The nanobody covered a largely acidic surface of CyaY, a bacterial iron-sulfur cluster assembly protein, where one side of a helix meets the neighbouring strands and a few nonpolar residues lie among the carboxylates. All structures and effects described here came from a structural model and remain unverified predictions.

Target sequence: MNPSEFDSLADAMMERIARAVEESGADCDCEPKDAGVLELEFADGSRIVVNRHSAAREIWVAARSGGYHFRWNGSGWVDTRGGGELLAALSKLVSEQSNRAVVLR

Starting nanobody: QVQLVETGGGLVQAGGSLRLSCAASGNTSSIFRMGWYRQAPGKQRELVAAITSGGRTKYADSVQGRFTISRDNAKNAVYLQMNSLTPEDTAVYFCNARKYITGGYFGKVEYWGQGTQVTVSS

A model of the two together, with the target as the first chain:
């Protein structure tokens, strides 16, 4: 994947994540930050940070439970260690940190 | 590309109520948050209340329980019901809207109204 393709796909995925969080009704503040970072802040003060990492060509997610890395496989963003899809993984992480069932679409 | 127009400001006695309105026009399709900020003389502009497209609300501690933000999606409008007003609430109140932007890197852009004066007399 060339840098231009990564930038386009990652930019689209970041917007999709932000819209999905806002539309889900999750009890968190969703804020775009500098340099392609998205921060979710939960009522208990915990955070999830979604960051694009251009050199690695990955999207990185830092949550209370740990760090997760996702790479484009031609059809979706999948966990580099377990093969799970990014929005499904984020749904689980957001559900854990908000203490309610949340589905991100 | 987004225009915000505030109405409803004015003079009110302490303990009274006011309702502010803000109408958004133009390219409103990517607005994800609207809200109210205020600026008193000699002070920094501060958030009063915000509401997301999904209906989630946030309030400054100083107005919690006294002010209520609401949204009319059909009219692209937000409202601020202000009850139990005190002289410390005297300020210019600004409507704010946030839109997502793309086409380089993911981010946001903000739009502001011209403001409406609220004055609370003792």
């Amino acid at each position: 994947m060339n840098p231009s393709e990564f930038d386009s796909l990652a930019d689209a995925m970041m917007e999709r994540i932000a819209r999905a969080v806002e539309e889900s009704g999750a009890d968190c503040d969703c804020e775009p930050k500098d340099a392609g970072v998205l921060e979710l802040e939960f009522a208990d003060g915990s955070r999830i940070v979604v960051n694009r990492h251009s050199a690695a060509r990955e999207i990185w997610v830092a949550a209370r439970s740990g760090g997760y890395h996702f790479r484009w496989n031609g059809s979706g963003w999948v966990d580099t260690r377990g093969g799970g899809e990014l929005l499904a993984a984020l749904s689980k992480l957001v559900s854990e940190q908000s203490n309610r069932a949340v589905v991100l679409r | 590309q987004v225009q915000l127009v505030e109405t409803g400001g004015g003079l009110v006695q302490a303990g009274g109520s006011l309702r502010l309105s803000c109408a958004a026009s133009g390219n409103t399709s990517s607005i994800f948050r609207m809200g109210w900020y205020r600026q008193a003389p000699g002070k920094q502009r501060e958030l009063v209340a915000a509401i997301t497209s999904g209906g989630r609300t946030k309030y400054a501690d100083s107005v919690q329980g006294r002010f209520t933000i609401s949204r009319d999606n059909a009219k692209n409008a937000v409202y601020l019901q202000m009850n139990s007003l005190t002289p410390e609430d005297t300020a210019v109140y600004f409507c704010n809207a946030r839109k997502y932007i793309t086409g380089g890197y993911f981010g946001k852009v903000e739009y502001w109204g011209q403001g409406t004066q609220v004055t609370v007399s003792s």

Residues are numbered sequentially along each chain, not by an antibody scheme. At the start, the binder's CDR3 lay across the helix and strands, with Tyr100 and Phe106 both resting on target Pro32. Binder Arg56 and Lys58 paired with target Asp29, and binder Arg98 and Lys108 with target Glu31.

The first step, Ser53Arg/Ile101Ser, was predicted to be beneficial. In CDR2, Ser53 had only grazed target Glu22, whereas the longer, positive arginine lay against it and formed a salt bridge, despite coming near target Arg19. Position 101 in CDR3 had no lasting contact before or after. The new charge pair plausibly helped, though the replacements were not tried separately. Both were carried forward.

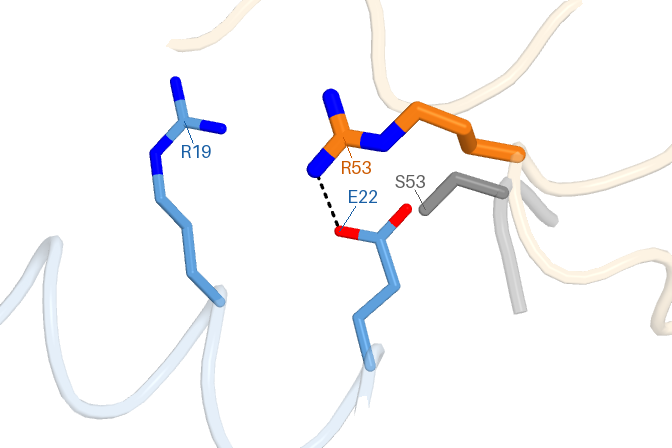
Ser53Arg beside target Arg19 and Glu22, with the old side chain in gray, the new one in orange and target residues in blue. Here and below, any dashes link polar atoms that lie close in one sampled model; the text follows the consensus of the predictions, so the two can differ.

Ser29Tyr/Arg33Tyr, both in CDR1, was expected to reduce affinity sharply and was dropped. Tyr29 gained packing and a backbone hydrogen bond with target Arg19, which the serine had hardly reached. However, Tyr33 had no steady contact in place of the arginine's salt bridge to target Glu31, and binder Arg53 lost its bridge to target Glu22. The lost charge pairs probably outweighed the new packing.

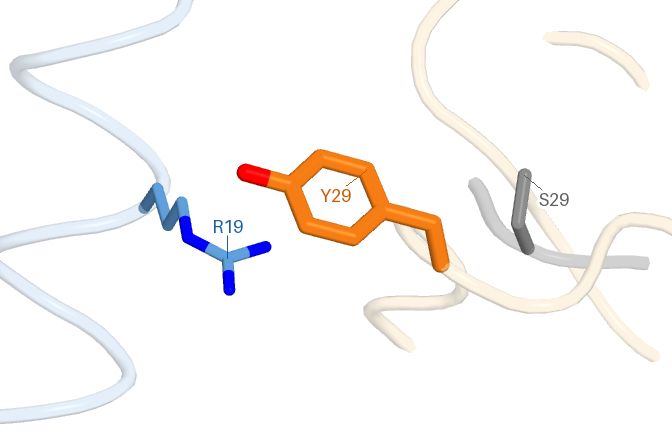
Ser29Tyr with target Arg19.

Next came Ser101Thr/Lys108Tyr in CDR3, which was predicted to be strongly deleterious. Thr101 merely brushed target Glu15. Lys108 had formed a salt bridge with target Glu31 and a hydrogen bond to the backbone of Pro32, and the tyrosine kept only the packing on Pro32. Binder Lys58 also parted from target Asp29. Tyrosine apparently gained too little here to repay the lost polar contacts, and the pair was set aside.

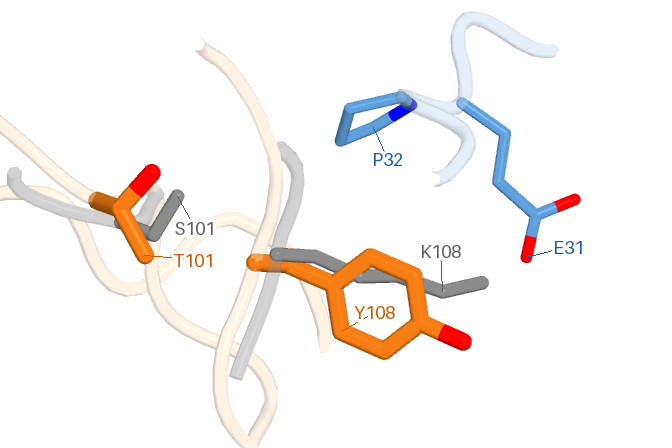
Lys108Tyr and Ser101Thr, with target Glu31 and Pro32.

A large loss of affinity was expected from Gly104His/Gly107Leu. These CDR3 glycines had lightly touched target Asp11 and Pro32, respectively. His104 found no stable partner, and although Leu107 settled on target Ala35, CDR1 lost contacts with target Arg19 and Glu31. Glycine permits backbone turns that other residues resist, so the added side chains may have distorted the loop. Both glycines stayed.

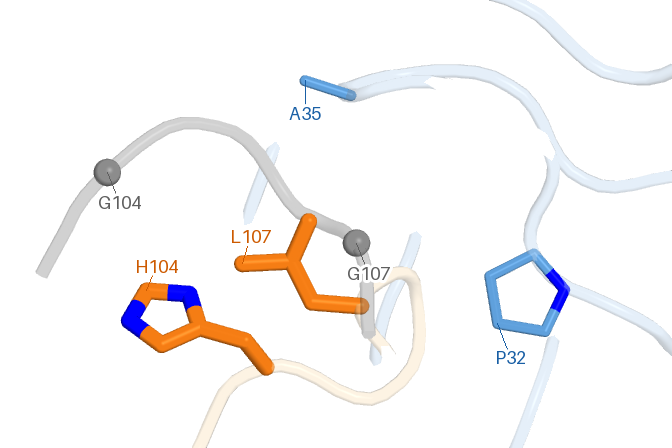
Gly107Leu and Gly104His, with target Pro32 and Ala35.

The CDR3 step Arg98His/Phe106Arg/Gly107Met was predicted to be deleterious and was not kept. Phe106 had nestled among target Asp11, Met14, Glu15, Pro32 and Leu38. Arginine traded that broad packing for a salt bridge to Asp11 and sat near the like charge of target Arg52. His98 lost the bridge to target Glu31, Met107 scarcely touched Pro32, and the whole binder shifted. A charged side chain seemed a poor substitute for the ring on this partly nonpolar patch.

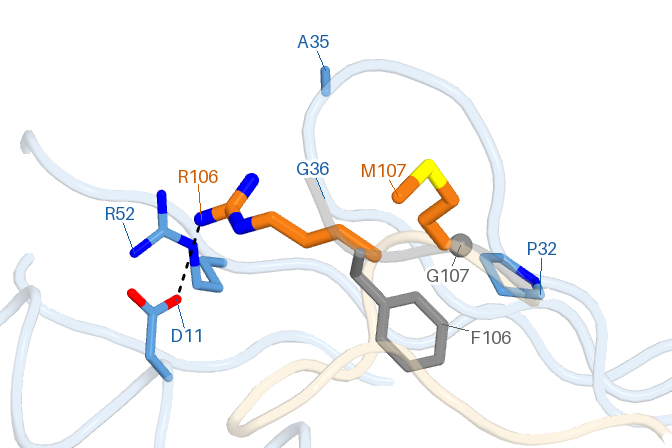
Phe106Arg and Gly107Met, with the old binder laid onto the new pose, near target Asp11, Pro32 and Arg52.

Arg98Lys/Lys108Tyr was expected to reduce affinity. Lys98 preserved the salt bridge to target Glu31 but not the arginine's packing against it. Tyr108 again rested only on target Pro32, giving up the lysine's salt bridge and hydrogen bond, and binder Lys58 again lost target Asp29. The thinner set of polar contacts was a likely cause, and the best design so far was unchanged.

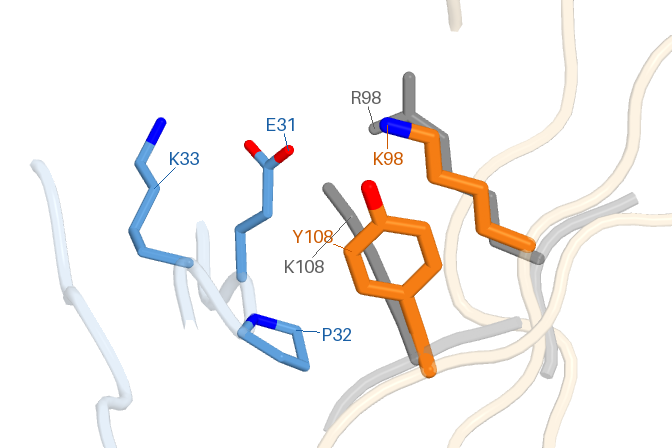
Lys108Tyr and Arg98Lys beside target Glu31, Pro32 and Lys33.

For Lys58Tyr/Gly104His/Phe106Arg, the prediction was strongly deleterious, and the step was discarded. The model could not place the binder reliably, so no new contacts could be read. The replacements removed the CDR2 lysine that paired with target Asp29, a CDR3 glycine and the ring beside target Met14. Any of these could have contributed.

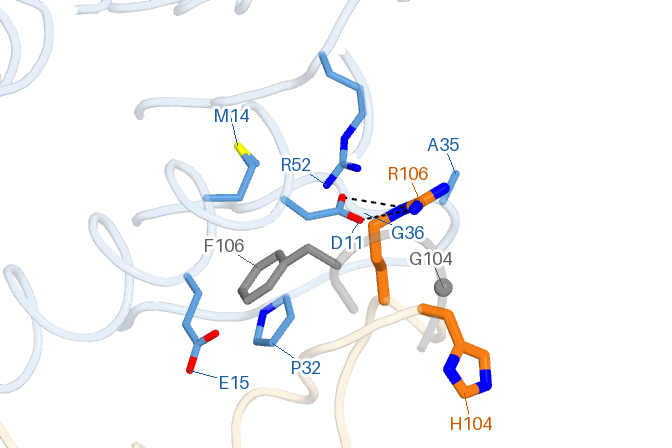
Phe106Arg and Gly104His, with target residues including Asp11, Met14, Pro32 and Arg52.

Arg33Ile/Arg56Met/Phe106Leu, spanning all three CDRs, was expected to reduce affinity greatly and was rejected. No dependable binding position emerged. Nonpolar side chains could not reproduce the salt bridges from Arg33 to target Glu31 or from Arg56 to target Asp27 and Asp29. Leucine kept position 106 hydrophobic, though smaller and without a flat ring, but its own effect could not be separated from the loss of charge.

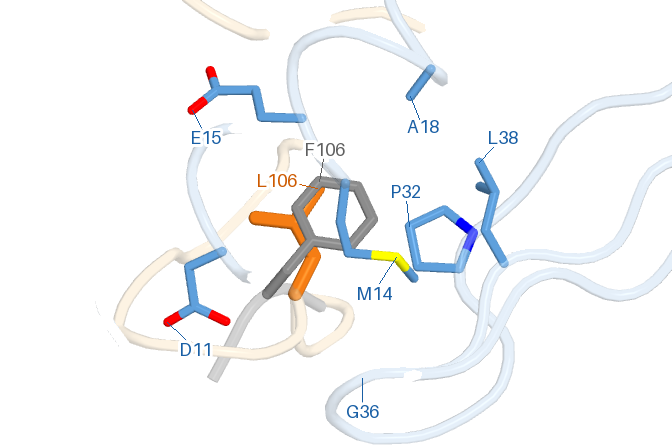
Phe106Leu, with the variant laid onto the earlier design's pose, among target residues including Met14, Pro32 and Leu38.

The step Arg53Leu/Tyr105Arg was predicted to be deleterious. Leucine gave up the salt bridge to target Glu22 and only skimmed Glu22 and Glu23. In CDR3, Tyr105 had leaned on target Ala35 and Arg52, while the arginine approached the positive Arg52 without finding an acidic partner. Packing around target Glu31 also thinned. Neither replacement appeared to recover what it had removed, and the pair was dropped.

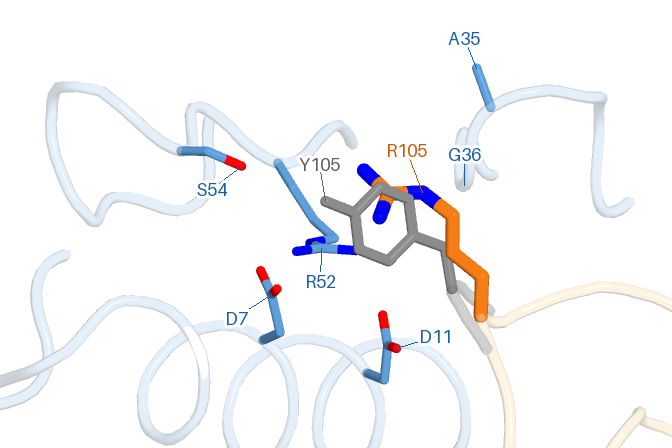
Tyr105Arg amid target Asp7, Asp11, Ala35 and Arg52.

Ser29Gly/Arg33Tyr/Gly107Asn was expected to reduce affinity severely and was not retained. The binder's placement became uncertain, leaving no contacts to explain the result. Ser29 and Gly107 had been marginal to the interface, at target Arg19 and Pro32, whereas Arg33 had paired with target Glu31. Losing that charge or the glycine's flexibility may have mattered.

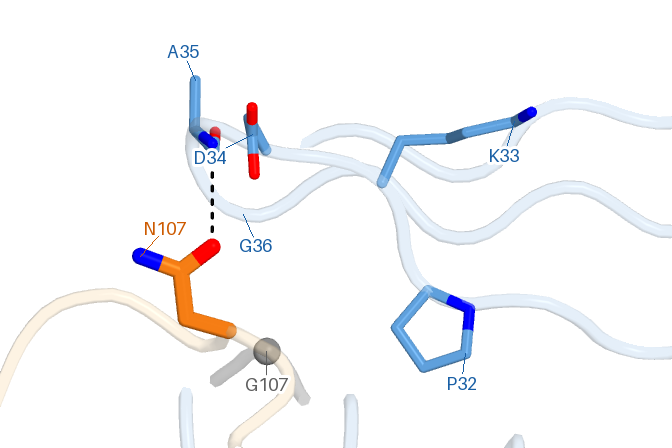
Gly107Asn alongside the target stretch from Pro32 to Gly36.

Tyr100Asp/Phe106Pro was predicted to be highly deleterious, and both rings stayed. The model gave no trustworthy complex. Tyr100 had covered target Ala18 and Pro32, and aspartate would bring a small negative group to an already acidic surface. Proline would lose much of the packing of Phe106, and it lacks the backbone NH that can donate a hydrogen bond to target Asp11.

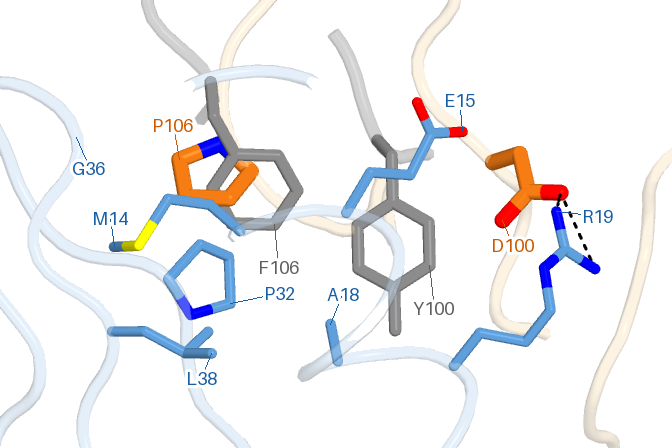
Phe106Pro and Tyr100Asp, with target residues including Met14, Ala18, Pro32 and Leu38.

With Arg98His/Gly104Lys/Gly107Trp, affinity was expected to fall steeply, and the best design so far stood. The binder again had no settled placement. Histidine, usually uncharged, would be a weak substitute for the arginine at target Glu31. Lysine might have suited nearby target Asp11, but it and the bulky tryptophan both displaced glycines, possibly at the cost of the shape of CDR3.

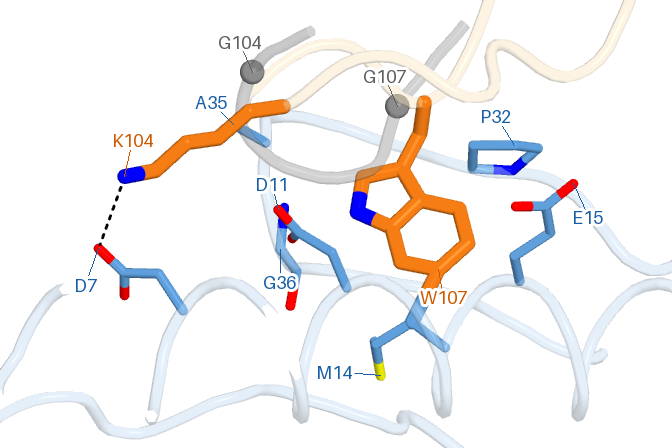
Gly107Trp and Gly104Lys, with target residues including Asp7, Asp11, Pro32 and Ala35.

Gly54Ser/Tyr105Arg was expected to enhance affinity. In CDR2, Gly54 had just touched target Glu22, whereas the serine hydrogen-bonded to target Asp29 through both backbone and side chain, and binder Thr52 joined it there. This time Arg105 formed a salt bridge with target Asp11, although it remained close to target Arg52. Binder Arg33 lost its bridge to target Glu31. The different result from Arg53Leu/Tyr105Arg suggested that the value of Arg105 depended on how CDR2 sat, or that the serine supplied the gain. Both replacements entered the best design so far.

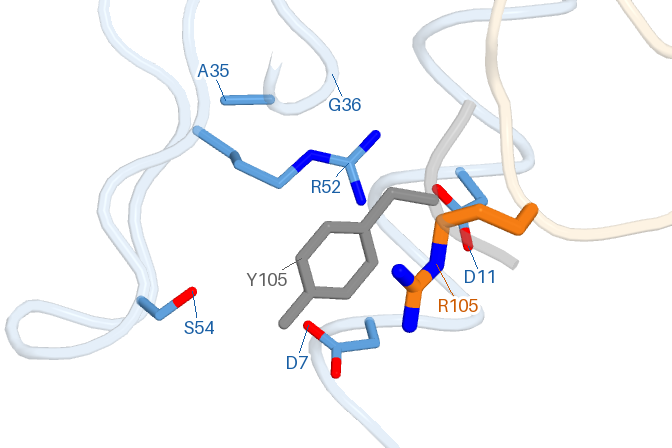
Tyr105Arg with target Asp7, Asp11, Ala35 and Arg52.

The step Phe32Tyr/Arg56Lys was predicted to be neutral. In CDR1, tyrosine lay on target Glu31 and Pro32 just as phenylalanine had. Lys56 kept the salt bridge to target Asp29 and exchanged the arginine's packing on Asp29 and Glu41 for hydrogen bonds to the backbone of Glu41 and Phe42. Preserving the ring and the charge seemed sufficient, but with no clear gain the pair was not adopted.

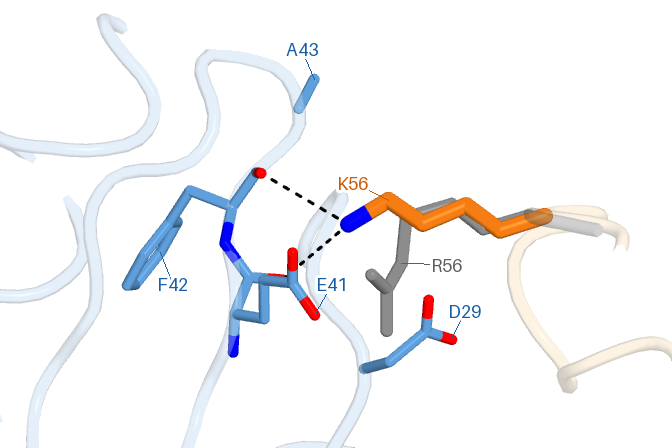
Arg56Lys beside target Asp29, Glu41, Phe42 and Ala43.

Ser30Lys/Arg98Lys/Lys108Tyr was predicted to be beneficial, and all three were carried forward. By now Arg98 and Lys108 had only glancing contact with target Glu31 and Pro32, so there was little to lose. Tyr108 spread over target Pro32, Lys33 and Asp34 and hydrogen-bonded to Asp34. Binder Arg33 regained target Glu31, and Tyr100 bonded to the backbone of target Cys30. Neither new lysine held a steady contact, and Ser30 had only grazed target Glu22. The same replacements at 98 and 108 had been unfavorable earlier, so the altered interface, or the addition of Lys30, probably made the difference.

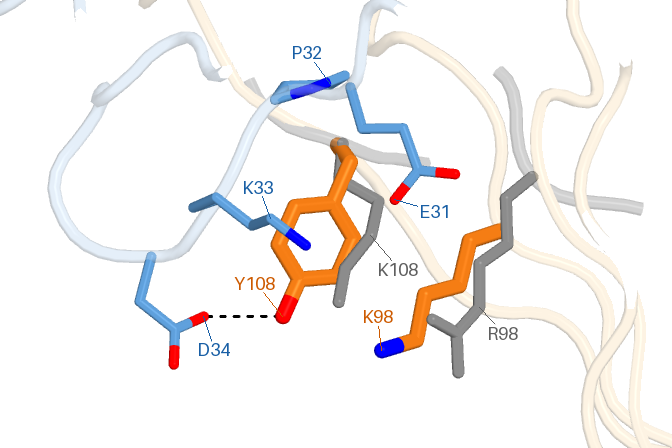
Lys108Tyr and Arg98Lys with target Glu31, Pro32, Lys33 and Asp34.

Arg56Ile/Tyr108Asp was expected to reduce affinity markedly and was discarded. Isoleucine rested on target Glu41 but forfeited the salt bridge to Asp29. Asp108 barely reached target Pro32, losing the tyrosine's packing and its hydrogen bond to Asp34, and binder Tyr100 let go of target Glu22. Removing a positive charge while adding a negative one likely suited this acidic surface poorly.

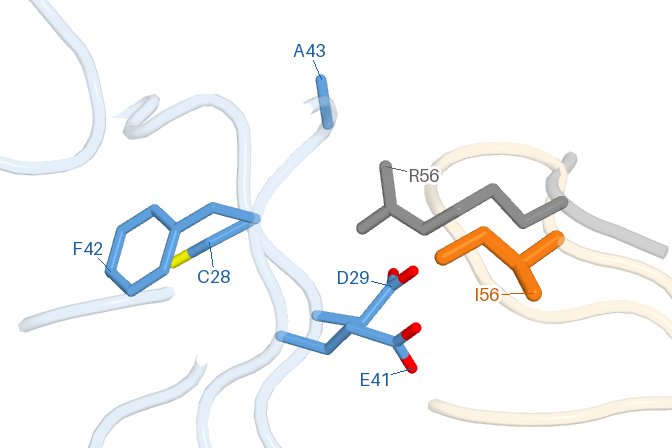
Arg56Ile near target Cys28, Asp29, Glu41 and Phe42.

The best design overall carried Ser30Lys/Ser53Arg/Gly54Ser/Arg98Lys/Ile101Ser/Tyr105Arg/Lys108Tyr. Its interface was modelled with confidence, and its predicted affinity was far better than that of the starting nanobody.

Final nanobody: QVQLVETGGGLVQAGGSLRLSCAASGNTSKIFRMGWYRQAPGKQRELVAAITRSGRTKYADSVQGRFTISRDNAKNAVYLQMNSLTPEDTAVYFCNAKKYSTGGRFGYVEYWGQGTQVTVSS

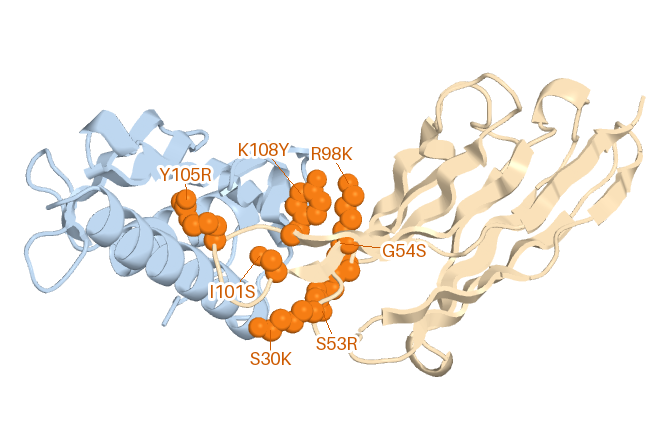
The whole final complex, with the target in pale blue, the binder in pale orange and side chains that differ from the start as orange spheres.

The predictions favored aromatic rings around target Pro32, supplied by binder Phe32, Tyr100, Phe106 and Tyr108. Phe106 also covered target Met14 and Leu38, Tyr100 covered Ala18 and hydrogen-bonded to Glu22, and Tyr108 bonded to Asp34. Tyrosine appeared acceptable at binder position 32. Around these rings, the predictions favored positive side chains that reached a carboxylate: binder Arg33 at target Glu31, arginine or lysine at position 56 at target Asp29, and Arg105 at target Asp7 and Asp11. Small hydroxyl side chains at binder positions 52 and 54 added hydrogen bonds to target Asp29.

Because replacements always came in groups, these preferences were inferences, and Arg105 and Tyr108 were favored only in some settings. The predictions consistently disfavored combinations that replaced the binder's glycines at 104 or 107, removed the ring at 106, put uncharged residues at 33 or 56, or placed aspartate at 100 or 108 against this acidic surface.